Side-chain edits to a minibinder against a bacterial thioesterase domain

The binder covers the N-terminal stretch of a thioesterase domain-containing protein from a BD1-7 clade bacterium, a surface formed by a helix, a loop and further helical turns. All structures and outcomes here are computational predictions, and none has been tested by experiment.

Target sequence: MSKWKQALDAAVSGAVQAHLMPPHIQYLSLPPISSWKDNTITIDWQATEDIYQGGGMVFGGYLSALADYAAGTAMLTCIEDDQHFATRNLEMTFKRPVKAGLVTIIAEVIPSEAQEFDVEVQFLNADNNLCAVCHVRQTLISLTRDIA

Starting binder, 88 residues: GDDELLIFAYRYRGEWYVFAVVLRYDDDGRPVAVEPPSELRLRSGEATLSVRADGDEIAAVDIRVEDGELTLDVEMVVPNLRAYFFVL

Co-folded model of the target and the binder:
């Protein structure tokens, strides 16, 4: 099992409390993942009115931040110890308003034969209706470095 | 044991934040945290993070920050402990 999968297990275990997370996760209040399997992560996100825009729904830019976060996390299910990734494109489509309540976020990696991966991120409301979808293109990066 | 040690680090406002999680897998293969994570912050110099499981020290993480650069060295107290390091 790759070290990245071990990090996902640490996240799912509940051991990594919010105050331990890096600044962007804390500042944006990004939720922890709920479960993972190869090529897929799920976040059971409890949306609140704290991030509503003036129209009474979750700010679309926040949904885009969640999609970016979920896509990167899903990549950890399928990369090797010496790999990471860079985001090349993020395309968000809004289909239905997202309101306060349970939102299920599912990020699925579409494996490729090249160094490029597509991640589809779906946002489902409590009624299981698709509210938004994001397509994210990732490029693999090797983490090669000199060690003395 | 079957315990695994995961060490995470990130830099924020001139300090390195380091925390360690000890994972154990139950009979269903699900990850369970053994104890609350051990944590510290260090701007410069040296410090040691004692890592425990079930009240016993299982490892010590020696941390050095020099010119903003982080160096970690892990001393395993128990045999067969696997350790992973992540810079976030």
């Amino acid at each position: 099992m790759s070290k990245w999968k071990q990090a996902l297990d640490a996240a799912v275990s509940g051991a990594v409390q919010a105050h331990l997370m890096p600044p962007h996760i804390q500042y944006l209040s990004l939720p922890p993942i709920s479960s993972w399997k190869d090529n897929t992560i799920t976040i059971d996100w409890q949306a609140t009115e704290d991030i509503y825009q003036g129209g009474g729904m979750v700010f679309g830019g926040y949904l885009s931040a969640l999609a970016d976060y979920a896509a990167g996390t899903a990549m950890l299910t399928c990369i090797e110890d010496d790999q990471h990734f860079a985001t090349r494109n993020l395309e968000m489509t809004f289909k239905r308003p997202v309101k306060a309540g349970l939102v299920t976020i599912i990020a699925e990696v579409i494996p490729s034969e090249a160094q490029e991966f597509d991640v589809e991120v779906q946002f489902l409301n409590a009624d299981n209706n698709l509210c938004a979808v994001c397509h994210v293109r990732q490029t693999l990066i090797s983490l090669t470095r000199d060690i003395a | 044991g079957d315990d695994e040690l995961l060490i995470f680090a990130y830099r924020y406002r001139g300090e390195w934040y380091v925390f360690a999680v000890v994972l154990r897998y139950d009979d269903d293969g699900r990850p369970v945290a053994v104890e609350p994570p051990s944590e510290l912050r260090l701007r410069s110099g040296e410090a040691t993070l004692s890592v425990r499981a079930d009240g016993d020290e299982i490892a010590a993480v020696d941390i050095r920050v020099e010119d903003g650069e982080l160096t970690l060295d892990v001393e395993m107290v128990v045999p067969n402990l696997r350790a992973y390091f992540f810079v976030l």

The target's first helix presents polar K3, Q6 and D9 beside W4 and the small A7 and A10. Beyond it lie A15, V16, Q17 and H19, then the nonpolar run L20, M21, P22 and P23. The binder meets this surface with strands and loops. Each candidate is made from the best design so far, the incumbent, and compared with it. Edits always refer to the binder.

With E39V, D62N and F86I in place, the binder is predicted to match the incumbent, which is retained. In strand 3, V39 still touches target L20 but gives up the glutamate's hydrogen bond to H19. In strand 7, I86 covers target K3, W4 and A7 as phenylalanine does, and position 62 stays out of the interface. Neither that hydrogen bond nor a ring at 86 seems essential.

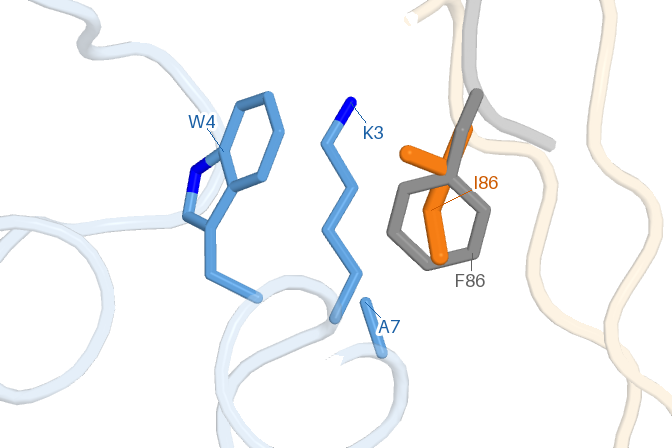
F86I beside target K3, W4 and A7, with the old side chain gray, the new one orange and target residues blue. These views use one predicted model apiece and draw its polar contacts as dashes; the text follows the consensus of the predictions, so the two can differ.

If the binder takes L6N and Y10Q, both in strand 1, its complex is expected to form far less readily. N6 trades packing against target Q6 for a hydrogen bond. Y10 lies across target M21, P22 and P23 and bonds to the M21 backbone, whereas Q10 only grazes them. Prolines pair well with aromatic faces, so losing the ring is a plausible cause, though L6N may contribute.

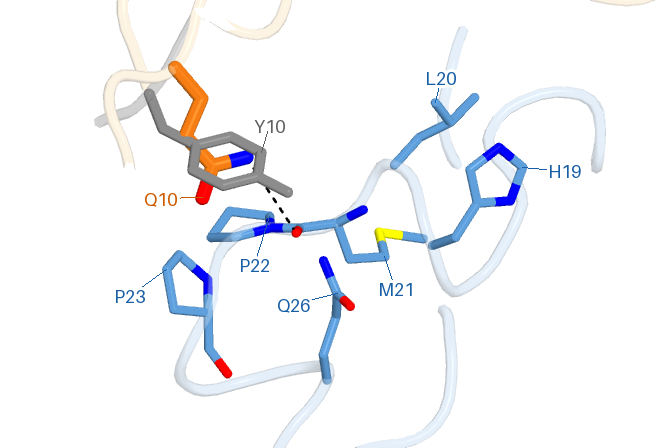
Y10Q near target L20, M21, P22 and P23.

For Y25W with E39L, the predicted effect on binding is unfavorable. The loop residue Y25 hydrogen-bonds to target Q6 and D9, while tryptophan, lacking the hydroxyl, scarcely reaches either. L39 keeps target L20 and loses H19. Since the candidate with V39 tolerates that same loss, suspicion falls mainly on Y25W.

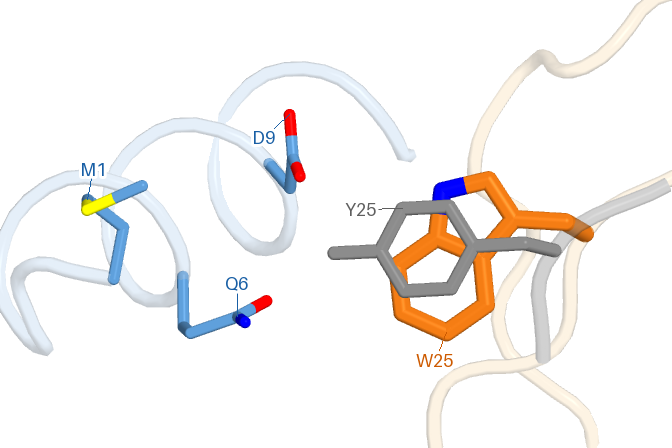
Y25W near target M1, Q6 and D9.

By the model's reckoning, the A33P and P36E candidate is a stronger binder, and it becomes the incumbent. Both positions lie in a loop. P33 keeps alanine's contact with target A15 and adds S13, and E36 hydrogen-bonds to target Q17, where proline has no lasting contact. Proline may stiffen the loop while glutamate supplies an acceptor for the glutamine amide, but their shares cannot be separated.

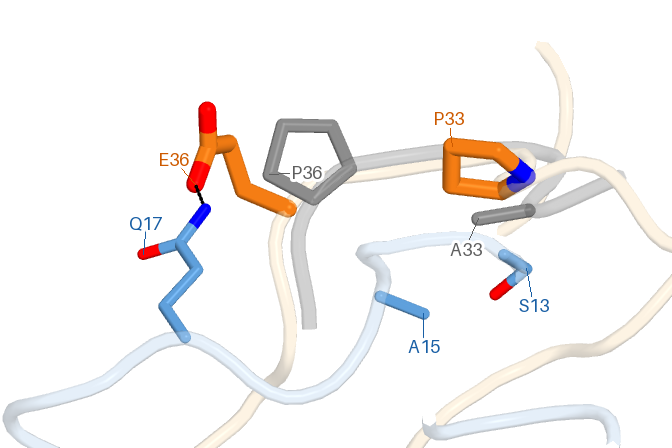
A33P and P36E with target S13, A15 and Q17.

The computed verdict on L6R with P33D is much worse. The model cannot place this binder with confidence, so its contacts are unknown. In the incumbent, L6 rests on target Q6, and P33 on S13 and A15. Both edits put a charge where a nonpolar side chain meets the target, and the cost of shedding water may be the problem.

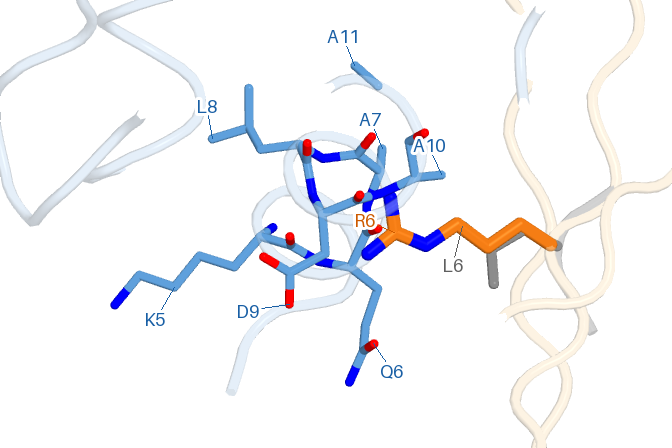
L6R, laid onto the earlier design's pose, beside target Q6, A7, D9 and A10.

Carrying F19V and L23Y in strand 2, the binder appears in the model to underperform the incumbent. F19 spans target V16 and L20, but valine reaches only L20. Y23 keeps leucine's contacts with target D9 and A10 and adds hydrogen bonds to Q6, while binder E39 loses its bond to target H19. The new bonds may not repay the reduced nonpolar cover.

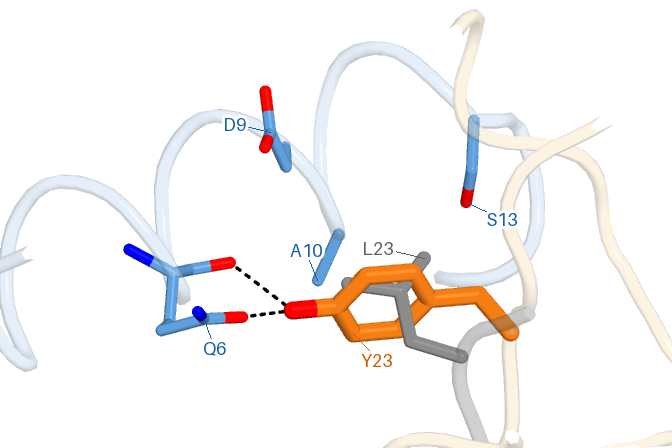
L23Y with target Q6, D9, A10 and S13.

After L6M and E39R, the complex is predicted to form less readily. M6 extends from target Q6 to A7 and A10, and R39 bonds to the backbone of target H19 while still touching L20. These contacts do not explain the decline, although both side chains are flexible and may be costly to immobilize.

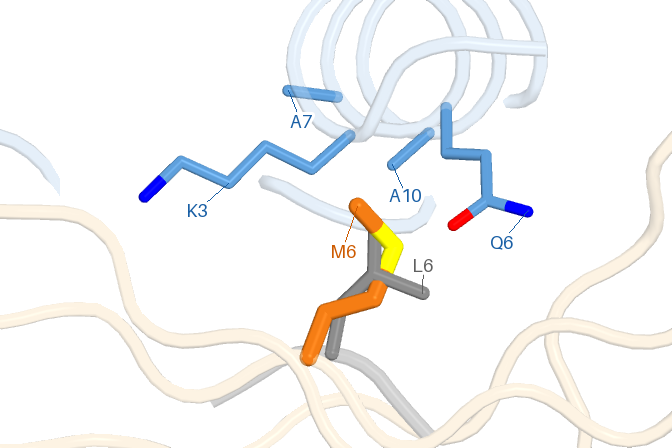
L6M with target K3, Q6, A7 and A10.

The modelled effect of Y12Q with P37I is strongly unfavorable. In strand 1, Q12 still touches target P23, and in the loop I37 keeps target L20 and adds Q17. The contacts offer no clear cause. Possibly P23 prefers a ring as its partner, or the binder loop relies on proline for its shape.

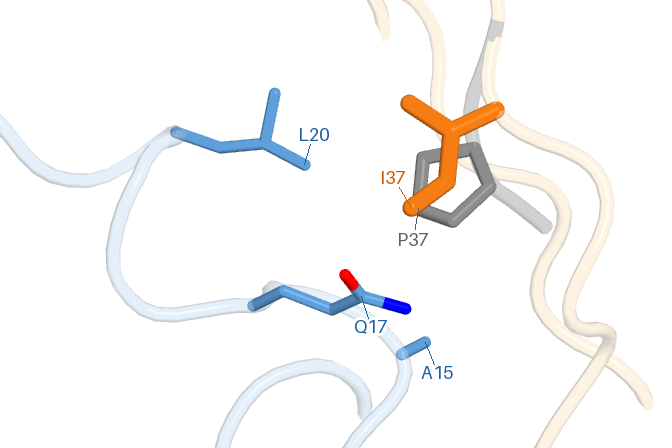
P37I with target A15, Q17 and L20.

The model rates the Y10M and F86D candidate a far weaker binder than the incumbent, and finds no reliable arrangement for the complex. Methionine removes the ring that covers target M21 through P23, and aspartate brings a charge to a site bordered by target W4 and A7. Either could be damaging, even with target K3 nearby as a possible partner for the acid.

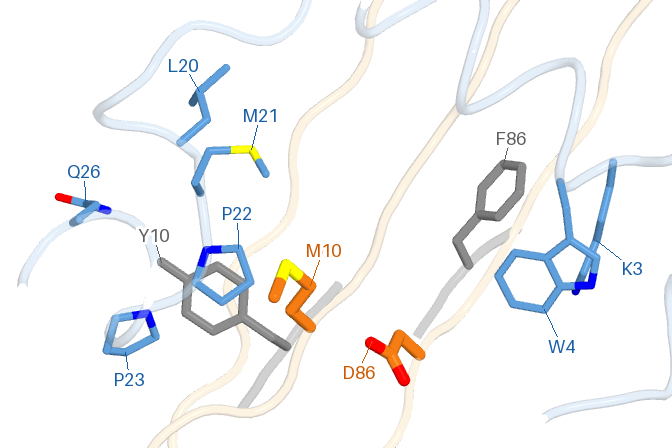
Y10M and F86D, laid onto the earlier design's pose, near target K3, W4 and L20 through P23.

In a word, the prediction for L6V, Y10W and F86V is better, and this candidate becomes the incumbent. W10 covers target L20 as well as M21, P22 and P23, and its hydrogen bond goes to the backbone of L20 instead of M21. V6 keeps target Q6, while V86 keeps K3 and W4 but releases A7. Binder F8 and V21 gain target A10, and F85 loses a backbone bond to target K3. The broader ring is an attractive explanation, but valines suit strands and may also help.

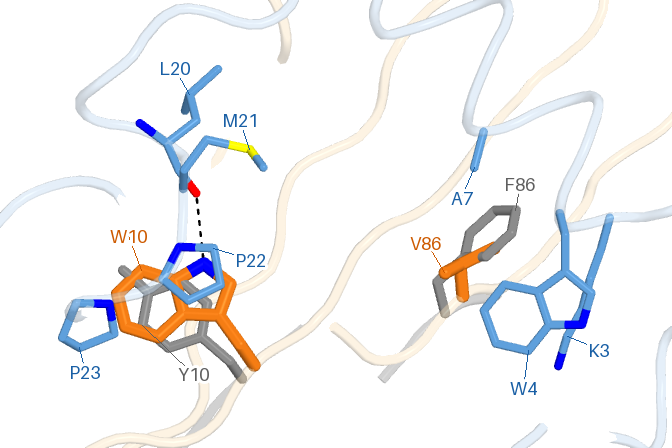
Y10W and F86V with target K3, W4, A7 and L20 through P23.

With E4I, Y12H and F85L, the binder is computed to hold level with the incumbent, and the edits are set aside. In strand 1, I4 replaces a hydrogen bond to target Q6 with simple contact, and H12 keeps a ring against target P23. Position 85 in strand 7 only brushes the target with either side chain. All these sites seem to allow some latitude.

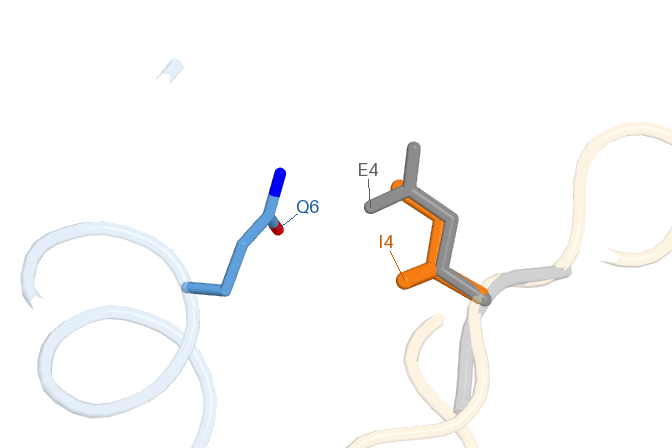
E4I beside target Q6.

Given E4Q and L23V, the complex is expected to form about as readily, so the incumbent stands. Q4 touches target Q6 without the hydrogen bond. V23 withdraws from target Q6 and D9 but keeps A10, suggesting that a modest nonpolar contact there suffices.

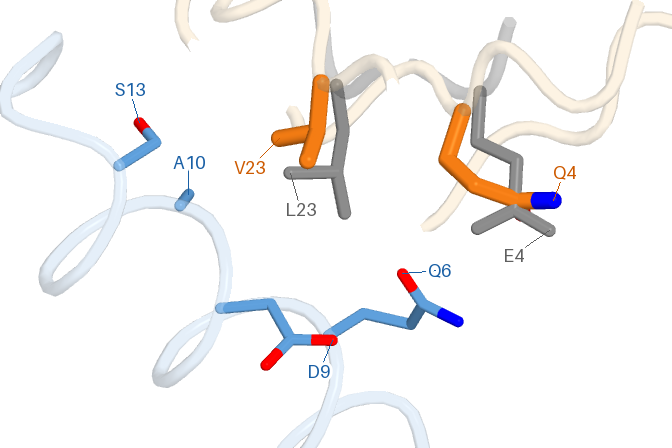
L23V and E4Q near target Q6, D9, A10 and S13.

Together, F19L, E36T and F85V have a strongly unfavorable predicted effect. L19 leaves target V16 and L20 for M21, T36 loses the bond to target Q17, and V85 meets target A148. Binder W10 also loses target P22, and binder P37 loses L20. The nonpolar center seems to rearrange without the F19 ring, though no edit is isolated.

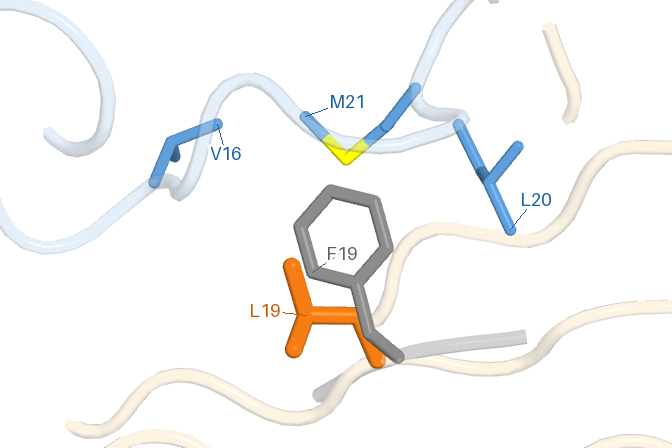
F19L near target V16, L20 and M21.

As modelled, the E4F, V32L and F85L candidate is a weaker binder. F4 gives up the bond to target Q6 and hardly reaches it. Loop position 32 remains marginal to target S13, and position 85 stays peripheral. Because F85L and loss of that bond both occur in neutral candidates, the bulk of F4 or the loop change is the likelier cause, but the contacts do not decide it.

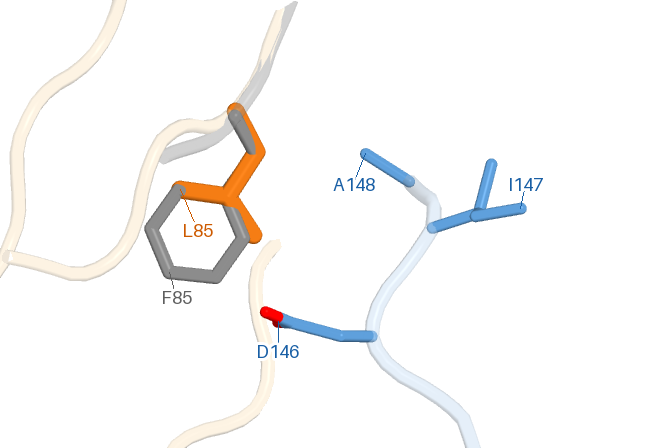
F85L near target D146, I147 and A148.

The forecast for E36R, P37V and L72T is, in short, worse. R36 loses the bond to target Q17, V37 retains proline's contacts with target A15 and L20, and position 72 in strand 6 stays away from the target. The missing acceptor may matter, as may a looser loop or a less stable binder fold.

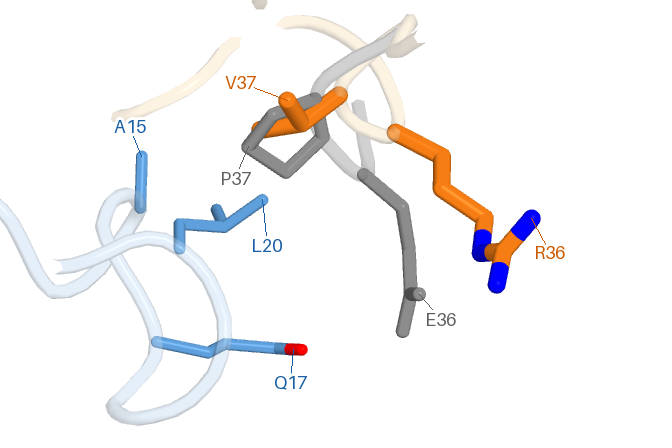
P37V and E36R near target A15, Q17 and L20.

With E4Y and F19V, the binder is predicted to fall far short of the incumbent. Y4 touches target Q6 without bonding, and V19 again loses target V16. Binder W10 also loses its bond to the target L20 backbone. Every replacement of F19 accompanies a decline, which suggests that its ring supports this patch, although an aromatic at 4 may add to the cost.

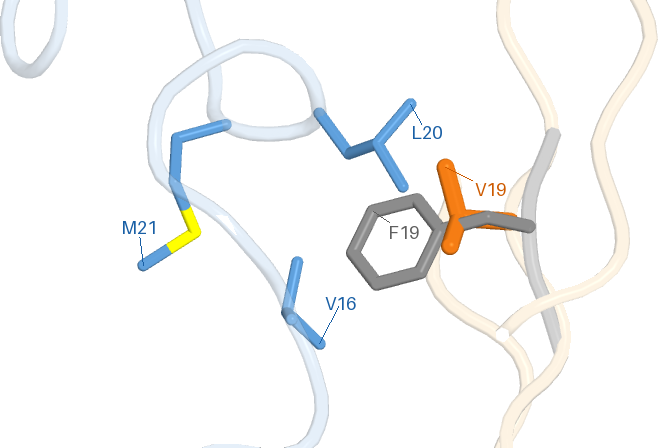
F19V near target V16, L20 and M21.

If E36R, P37F and V87A are introduced, the modelled complex forms far less readily. R36 touches target Q17 without bonding, F37 leaves target A15 and L20, and binder E39 loses its bond to target H19. Position 87 in strand 7 only skims the target either way. As with isoleucine and valine at 37, the loop may miss proline's constraint, but the companion edits prevent a firm assignment.

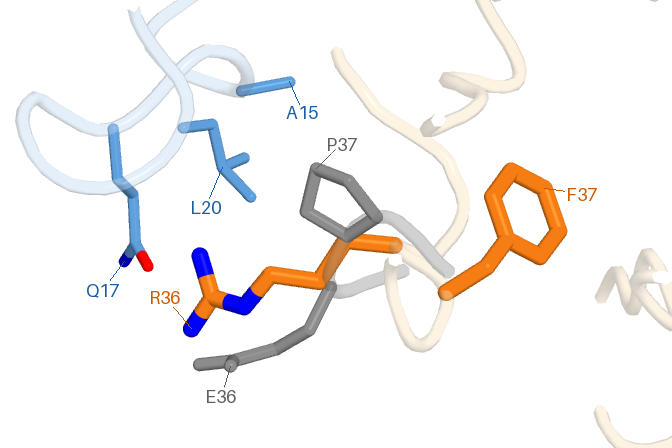
E36R and P37F near target A15, Q17 and L20.

The predicted effect of Y12H with F85L is essentially nil, and the incumbent is kept. H12 preserves the contact with target P23, and L85 remains at the fringe, near target K3 and I147. The same pair is also neutral alongside E4I, which suggests that E4I itself matters little.

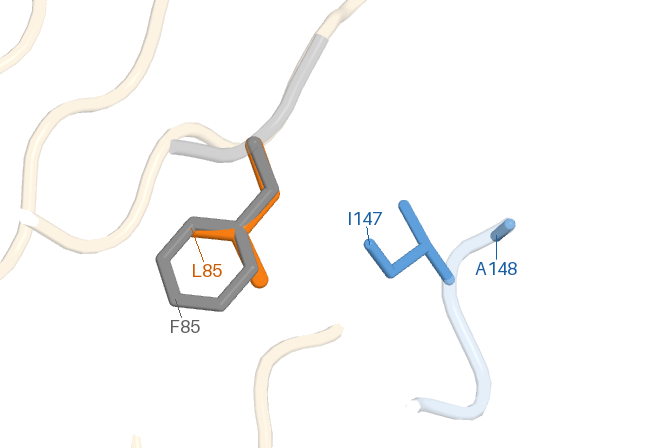
F85L near target I147 and A148.

The best design overall thus carries L6V, Y10W, A33P, P36E and F86V. It is predicted to bind far better than the starting design, with a confidently modelled interface.

Final binder: GDDELVIFAWRYRGEWYVFAVVLRYDDDGRPVPVEEPSELRLRSGEATLSVRADGDEIAAVDIRVEDGELTLDVEMVVPNLRAYFVVL

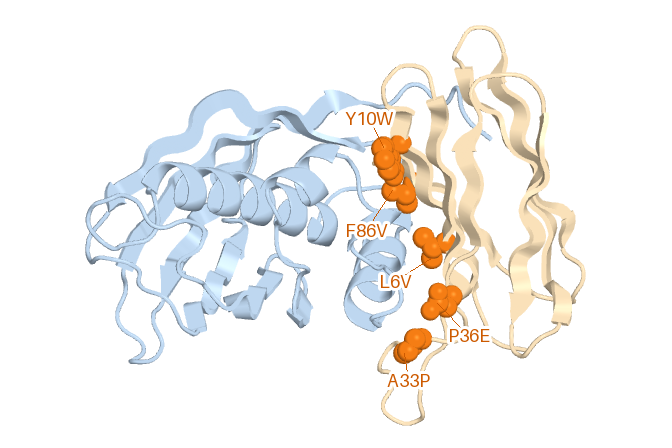
The whole final complex, with the target pale blue, the binder pale orange and side chains that differ from the start as orange spheres.

The predictions favor aromatic cover for the target's nonpolar stretch: tryptophan at binder position 10 across L20 through P23, phenylalanine at 19 over V16 and L20, and a ring, tyrosine or histidine, at 12 against P23. Along the target's first helix they favor compact nonpolar residues at binder positions 6, 23 and 86, with Y25 bonding to target Q6 and D9. Binder F8, V21 and Y84 also line this helix but are untested. Around target A15 and Q17 they favor a binder loop with prolines at 33 and 37 and glutamate at 36.

Binder positions 4, 39 and 85 look more permissive. The predictions disfavor charges at 6, 33 and 86, loss of the rings at 10 and 19, replacement of E36 or P37, and perhaps aromatics at 4. Because the edits come in groups, these preferences are inferences, and added contacts alone do not ensure better predicted binding.